Fitting an antibody to ribosomal protein bS6

An arginine on one helix of bS6, a small ribosomal subunit protein from Gammaproteobacteria, meets both chains of our starting antibody Fv. We follow a series of mutants of this Fv, each made from the running best and compared with it. The structures and the effects on binding all come from a prediction model, so they are presumably sensible guesses, but none has been measured.

The target sequence is MRHYEIVFLVHPDQSEQVPAMIERYRTAIESRDGTIHRLEDWGRRQLEYPINKVHKAHYVMMNIECDKEALEEITTAFRFNDAVIRNLVITRKAAITEASPLARPAKEERPAAPAPAPVADAPAAKETAATEG

The starting heavy and light chains are VH: QVQLVQSGAEMKKPGASVKVSCKASGYTFKRSFMHWVRQAPGQGLEWMGWIFPKKGRTNYAQKFQDWVTMTRDTSINTAYMELRLRSDDTAVYYCARLYVSIFFQFLPDWGQGTLVTVSS VL: DIQMTQSPSFLSASVGDRVTITCRASQGINNDLAWYQQKPGKAPKLLIYAASSLYRGVPSRFGGSGSGTEFTLTISSLQPEDFATYYCQQDFSTPWTFGPGTKVEIK

Backbone model:
């Protein structure tokens, strides 16, 4: 079991799918003895730069503890889900449970800056970018 | 092999409560979501909700939110569905085990069903 | 809530016939659809998950197709044990919902 921080961006036209996606991910992670230590739905936010002509995205952030198999399933799902336009996975040393500054309802802001692409202790986590499907 | 064995049939009056049990074997009970689905005589299937036994977390269909309580006892691998009964709650009540991955989910294992008859 | 419909509600068929049952969702549900078979007095039995994936132990004469809002269950050569009621079910979002069922009877 390792700790990961995951941010994924959903196409704004597909925001209605976000609750279902979150429920599926939570259910699958917990069924593998994983834990979701923090999950924040940041809603639609302006992108600093467009992604495939899209200027806003629905941001979701989660801090999870899971095995390598569960992480691989999650990153594969991002790659094959056309609604996910970007994702970032960062290996963390410990659980993060405290609410982020972006949990508050707020004016539009840039996404939380991800940590640099880390070399995980073992197994390695990867940064991935979901593009149009 | 997975088995879900439910408690026996019950006859109740409107306003009473019924507590149906579902005893599980053949898998890790606490790590699998348990769903409850009912079927009125001659009718289709109606999803009621689920419980996650490890945490006791539940999700109820809105129709049942004020009427149903789902619980479990992980020491005996048993899930429970308690319903405050109305006259139209006559049905067979099923428990069903969830299989889930990121990509797909389904209910491969079902209990035999428990008939609850509500008569005034 | 996502409403599921099925067509037809009822059909009569002979052993050996090809049977097609249609299921429609009130909104897009990707491939998050399962098919169940139910015989009188018995619990539902899973046939198909993820719209088209055959559950283990289910005969290959059963097949599923579709995505989005429209889905089909096909039985390529109906057998005596296939006379039952068939339900589609979406697992895209809670509350999970079932179609009203299609009863398949002997002609």
């Amino acid at each position: 079991m390792r700790h990961y921080e995951i941010v994924f961006l959903v196409h704004p036209d597909q925001s209605e799918q976000v609750p279902a996606m979150i429920e599926r991910y939570r259910t699958a992670i917990e069924s593998r003895d994983g834990t979701i230590h923090r999950l924040e739905d940041w809603g639609r936010r302006q992108l600093e730069y467009p992604i495939n002509k899209v200027h806003k995205a629905h941001y979701v952030m989660m801090n999870i503890e899971c095995d390598k198999e569960a992480l691989e399933e999650i990153t594969t799902a991002f790659r094959f889900n056309d609604a996910v336009i970007r994702n970032l996975v960062i290996t963390r040393k410990a659980a993060i449970t405290e609410a982020s500054p972006l949990a508050r309802p707020a004016k539009e802001e840039r996404p939380a800056a991800p940590a640099p692409a880390p070399v995980a202790d073992a197994p390695a986590a990867k940064e991935t970018a979901a593009t149009e499907g | 092999q997975v088995q879900l064995v439910q408690s026996g049939a019950e006859m109740k009056k409107p306003g009473a409560s019924v507590k149906v049990s579902c005893k599980a074997s053949g898998y890790t009970f606490k790590r699998s979501f348990m769903h409850w689905v009912r079927q009125a005589p001659g009718q289709g299937l109606e999803w009621m909700g689920w419980i996650f036994p490890k945490k006791g977390r539940t999700n109820y269909a809105q129709k049942f939110q004020d009427w149903v309580t789902m619980t479990r006892d992980t020491s005996i691998n048993t899930a429970y569905m308690e319903l405050r009964l109305r006259s139209d709650d006559t049905a067979v009540y099923y428990c069903a085990r969830l299989y889930v991955s990121i990509f797909f989910q389904f209910l491969p294992d079902w209990g035999q069903g428990t008939l609850v008859t509500v008569s005034s | 809530d996502i409403q599921m419909t099925q067509s037809p509600s009822f059909l009569s068929a002979s052993v050996g016939d090809r049977v097609t049952i249609t299921c429609r969702a009130s909104q897009g549900i990707n491939n998050d659809l399962a098919w169940y078979q139910q015989k009188p007095g018995k619990a539902p039995k899973l046939l198909i998950y993820a719209a088209s994936s055959l559950y283990r132990g289910v005969p290959s004469r059963f097949g599923g197709s579709g995505s989005g809002t429209e889905f089909t269950l096909t039985i390529s050569s109906l057998q005596p044990e296939d006379f039952a009621t068939y339900y589609c079910q979406q697992d895209f979002s809670t509350p999970w919902t079932f179609g009203p069922g299609t009863k398949v009877e002997i002609k």

Numbering runs sequentially along each chain, and antibody residues are marked heavy or light. That arginine is target R24. It forms salt bridges with light D32 and D91, and heavy Q105 rests against it. Further along, heavy CDR-H3 lies on a mostly nonpolar patch, while basic side chains from CDR-H1 and CDR-H2 face target E30 and D33.

We begin with heavy F33->Y, which adds a hydroxyl to a CDR-H1 ring resting on target T27. Predicted binding is weaker. The model cannot place this mutant with confidence, so there are no reliable contacts to explain why.

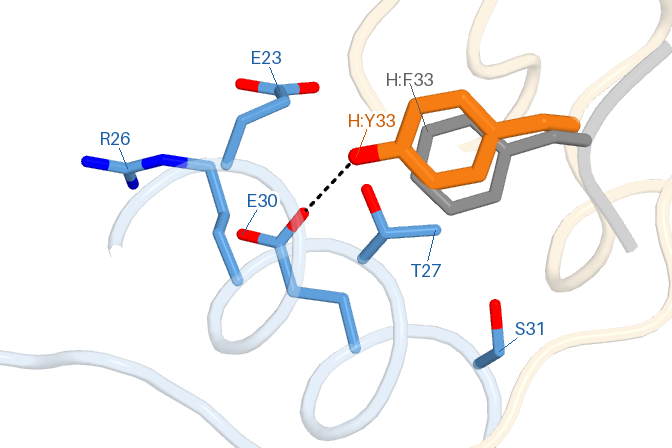
Heavy F33->Y near target T27, E30 and S31, with the old side chain gray, the new one orange and target residues blue. Dashes in these pictures mark polar contacts in a single prediction; only those that persist from model to model count as bonds in the text.

Heavy I102->F changes a CDR-H3 residue lying against target Y25, A28, E73, I74 and A77. The modelled interaction gets much stronger, and this becomes the running best. The ring trades A77 for I29 and R32, while heavy V100 gains a backbone hydrogen bond to target R32 and heavy F103 reaches target F80. The broad phenyl ring probably fills this hollow between helices more fully than isoleucine does.

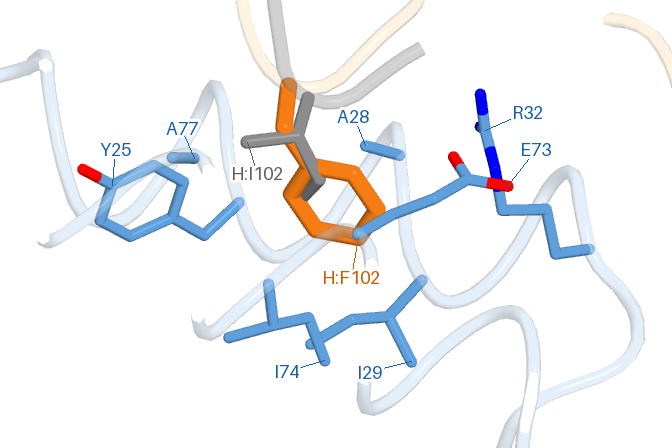
Heavy I102->F among target Y25, A28, I29, R32 and I74.

Heavy F33->Y returns on this new background, where the phenylalanine still sits on target T27. Predicted binding is again weaker. The tyrosine keeps T27 and adds a hydrogen bond to target E30, so the contacts alone do not account for the loss. Perhaps the bond fails to repay the cost of stripping water from both partners.

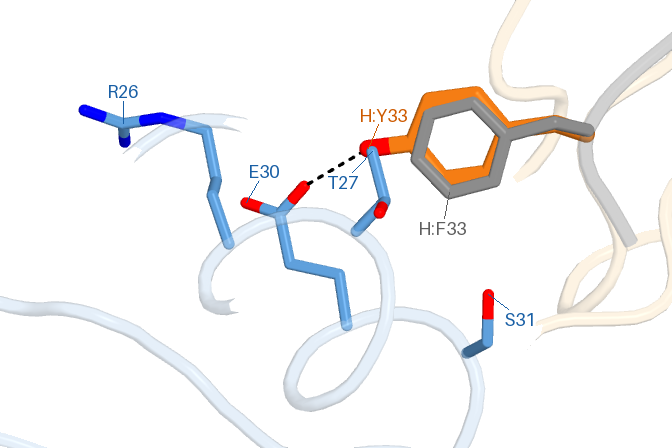
Heavy F33->Y beside target T27 and E30.

Heavy S101->T adds a methyl group to a CDR-H3 residue that only grazes target R24, A28 and R32. Predicted binding is essentially unchanged, and the serine stays. Threonine brushes the same residues just as lightly, apparently giving the methyl little to do.

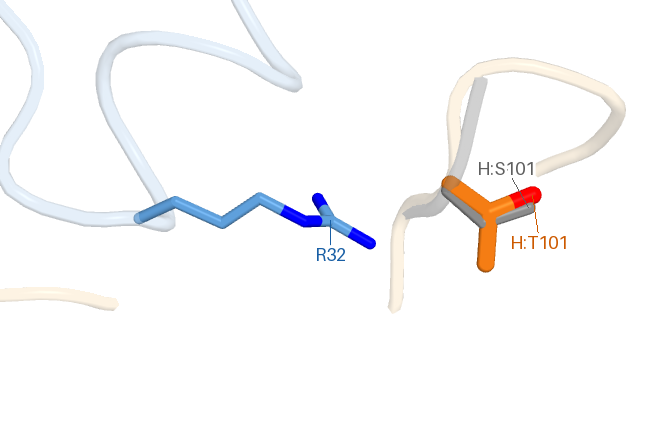
Heavy S101->T near target R32.

Light D91->E lengthens a CDR-L3 acid that is paired with target R24. The modelled interaction holds about level, so the running best stands. The pose shifts, and the glutamate is left with only a glancing contact with R24. Losing the salt bridge at so little cost suggests that it is dispensable.

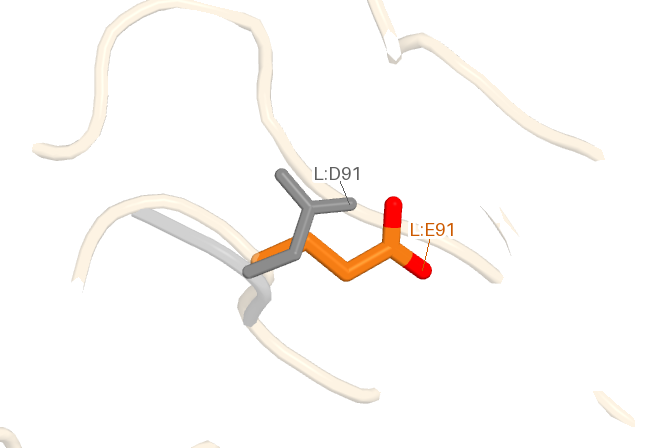
Light D91->E, with the old binder laid onto the new pose and no target residue near enough to draw.

The next mutant is heavy S101->T / light F92->Y. The serine skims target R24, A28 and R32, and the phenylalanine, in CDR-L3, now leans on target Q17. Predicted binding is stronger, and both mutations carry forward. The pose shifts and the tyrosine settles on target A20, while the threonine remains marginal. Since the threonine made no difference alone, the tyrosine is the likelier cause, although the two could act together.

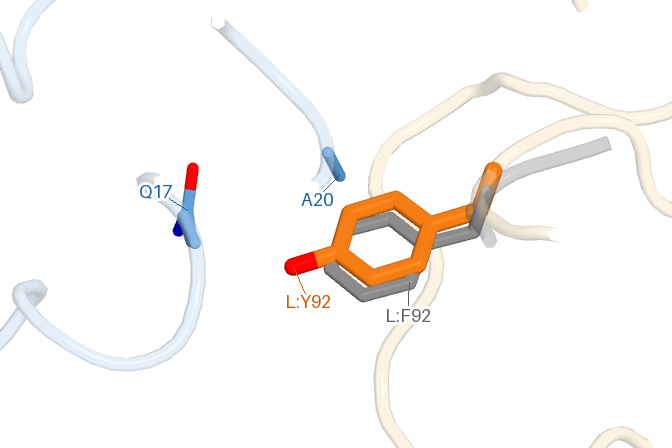
Light F92->Y beside target Q17 and A20.

Heavy V100->L enlarges a CDR-H3 side chain that sits on target T27 and A28, at a position whose backbone bonds to target R32. The modelled interaction gets far weaker. Leucine keeps T27 and A28, and heavy F52 picks up target S31, but the R32 bond disappears, as does a backbone hydrogen bond between heavy F103 and target R24. The longer side chain probably nudges the loop out of position.

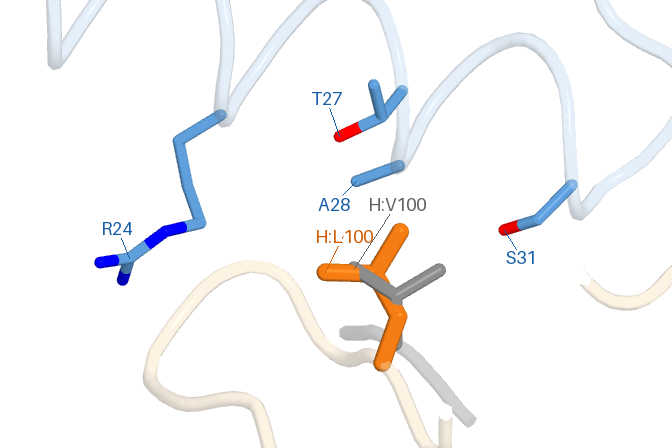
Heavy V100->L against target T27 and A28.

Heavy R31->H / V100->N replaces a CDR-H1 arginine that forms a salt bridge with target D33, along with the same valine on target T27 and A28. Predicted binding comes out weaker. In a shifted pose, histidine touches D33 without the salt bridge. Asparagine hydrogen bonds to target S31 but gives up the valine's packing and its R32 bond. A polar amide may suit this spot poorly, but either mutation could be responsible.

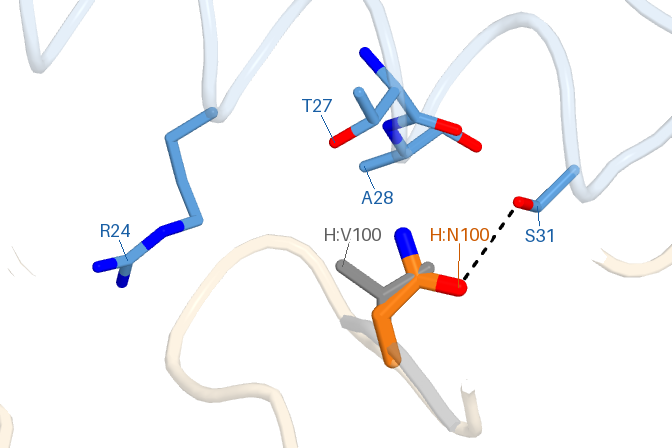
Heavy V100->N near target T27, A28 and S31.

Light S93->L alters a CDR-L3 residue with no consistent contact on the target. The modelled interaction gets stronger, giving a new running best. Leucine lies across target P19, A20 and E23, and neighboring light T94 now packs against E23 and makes a backbone hydrogen bond to it. The leucine seems to cover unused nonpolar surface and draw the loop toward the helix.

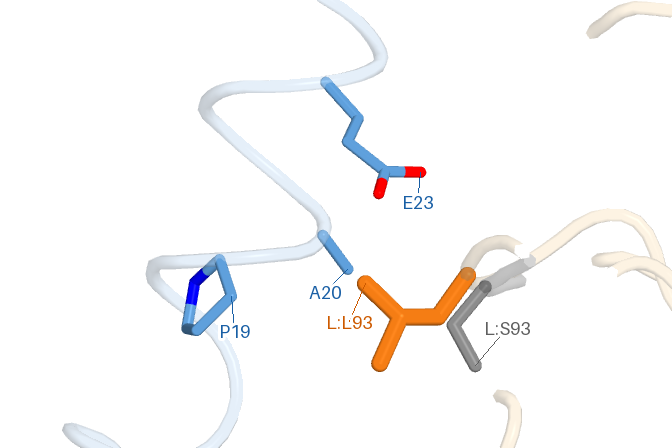
Light S93->L beside target P19, A20 and E23.

Heavy V100->F puts a ring in place of the valine on target T27 and A28. Predicted binding is much weaker. The ring adds contact with target R24, and heavy F102 gains a backbone bond to that arginine. However, position 100 loses its bond to target R32, heavy F102 comes off target I29 and R32, and heavy K55 loses its salt bridge to target E30. As with leucine, extra bulk appears to unseat the loop.

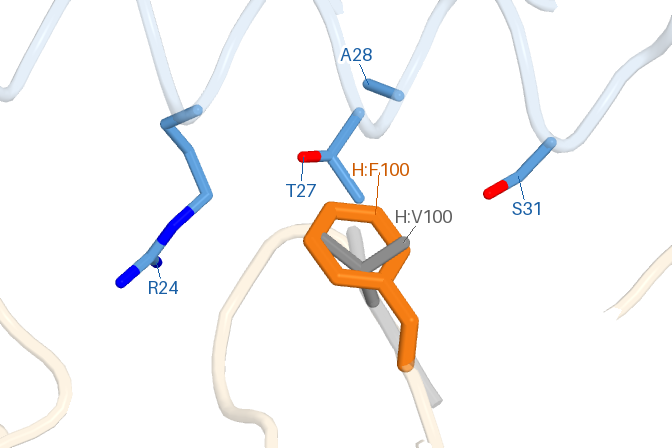
Heavy V100->F near target R24, T27 and A28.

Now take heavy F33->W / K54->N with light L93->I / T94->N. Heavy F33 touches target T27 and E30, and heavy K54, in CDR-H2, pairs with target D33. Light L93 covers target P19, A20 and E23, and light T94 hydrogen bonds to E23. The modelled interaction weakens sharply. Tryptophan extends to target S31, but the other new residues make no lasting contact, and heavy V100 loses its bond to target R32. Loosening both ends of the site is a plausible cause, though no single mutation can be blamed.

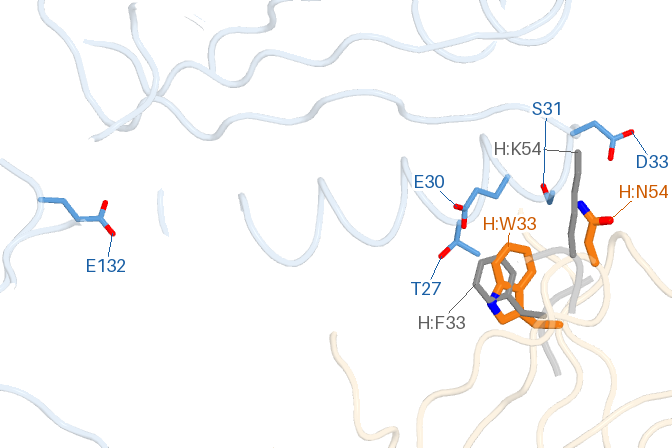
Heavy F33->W / K54->N near target T27, E30, S31 and D33.

Another mutant combines heavy R31->T / F103->S with light D91->L / W96->F. Heavy R31 pairs with target D33, and heavy F103 lies on target T76, A77 and F80. Light D91 has its salt bridge to target R24, while light W96 has no regular partner on the target. Predicted binding is stronger, and all four mutations join the running best. Threonine packs against target S31 and D33, serine gives up the ring's contacts, and light F96 just brushes target E23. Both salt bridges go, but heavy S103 and light L91 keep their backbone hydrogen bonds to R24. The contacts do not explain the gain, though they suggest that those backbone bonds matter more than the old side chains.

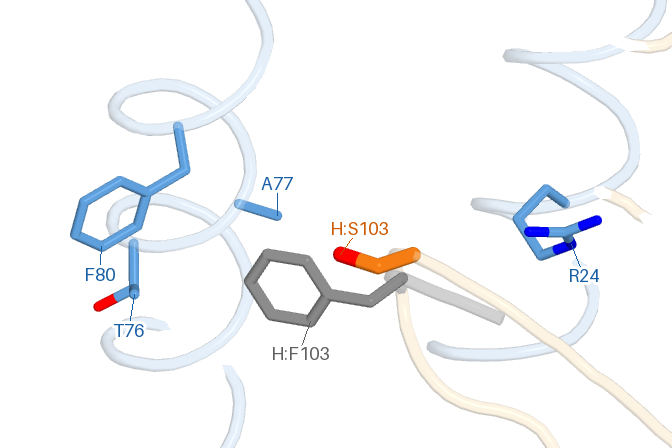
Heavy F103->S near target R24, T76, A77 and F80.

Light F96->L swaps out the CDR-L3 ring that brushes target E23. Predicted binding stays about the same, and phenylalanine is kept. Leucine makes no steady contact, so this position probably contributes little directly.

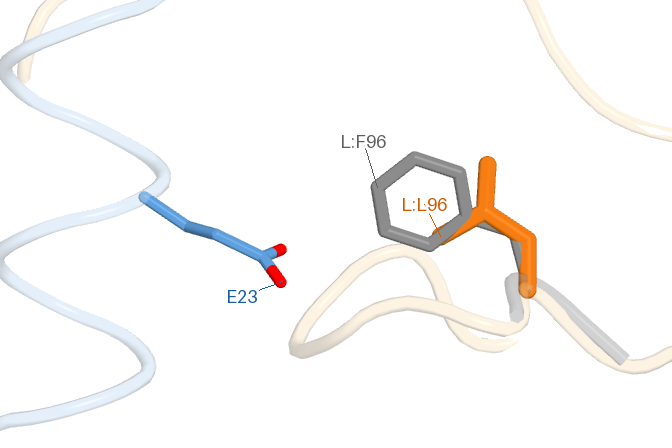
Light F96->L near target E23.

Heavy T31->S removes a methyl from the residue resting on target S31 and D33. The modelled interaction hardly changes, and threonine remains. Serine hydrogen bonds to D33 in place of that packing, apparently an even trade.

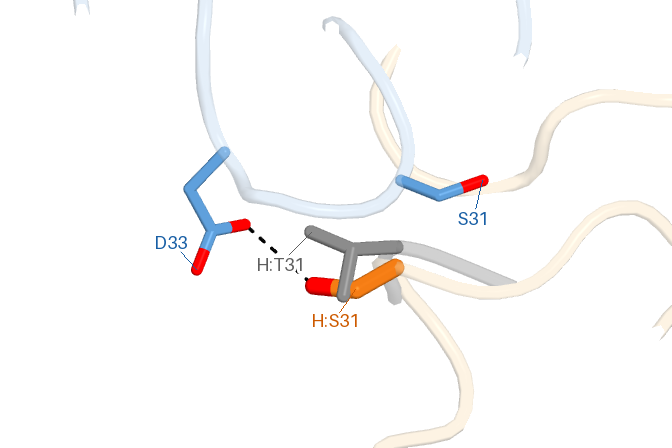
Heavy T31->S near target S31 and D33, with the old binder laid onto the new pose.

The best design overall carries heavy R31->T / S101->T / I102->F / F103->S and light D91->L / F92->Y / S93->L / W96->F. Its predicted binding is far stronger than that of the starting Fv, and the model is confident in the interface.

Its chains are VH: QVQLVQSGAEMKKPGASVKVSCKASGYTFKTSFMHWVRQAPGQGLEWMGWIFPKKGRTNYAQKFQDWVTMTRDTSINTAYMELRLRSDDTAVYYCARLYVTFSFQFLPDWGQGTLVTVSS VL: DIQMTQSPSFLSASVGDRVTITCRASQGINNDLAWYQQKPGKAPKLLIYAASSLYRGVPSRFGGSGSGTEFTLTISSLQPEDFATYYCQQLYLTPFTFGPGTKVEIK

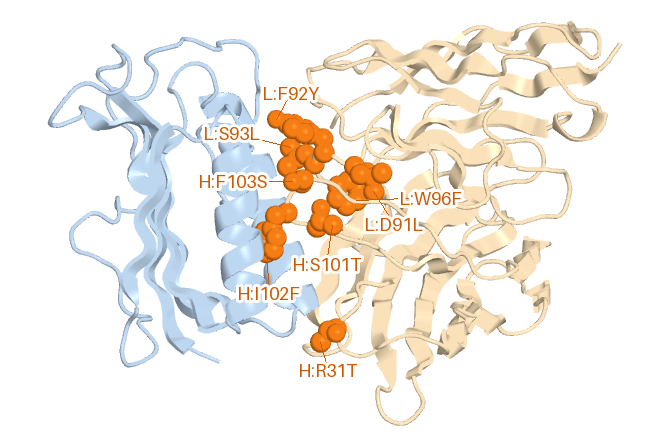
The final complex, with the target pale blue, the binder pale orange and side chains that differ from the start shown as orange spheres.

For this target, the predictions favor a phenyl ring at heavy 102, in the hollow lined by target Y25, A28, I29 and I74, and a compact valine at heavy 100 over target T27 and A28. They prefer phenylalanine at heavy 33, leucine at light 93 against target A20, and probably tyrosine at light 92, with light T94 hydrogen bonding to target E23.

Target R24 is held by backbone bonds from heavy 103 and light 91 and a salt bridge from light D32. Heavy K54 and R57 meet target D33 and E30, although neither charge is tested alone. Heavy 31 and 101 accept serine or threonine, and light 96 accepts phenylalanine or leucine. The predictions argue against extra bulk at heavy 100, a hydroxyl on the heavy 33 ring, and changes that pull CDR-H3 away from target R32.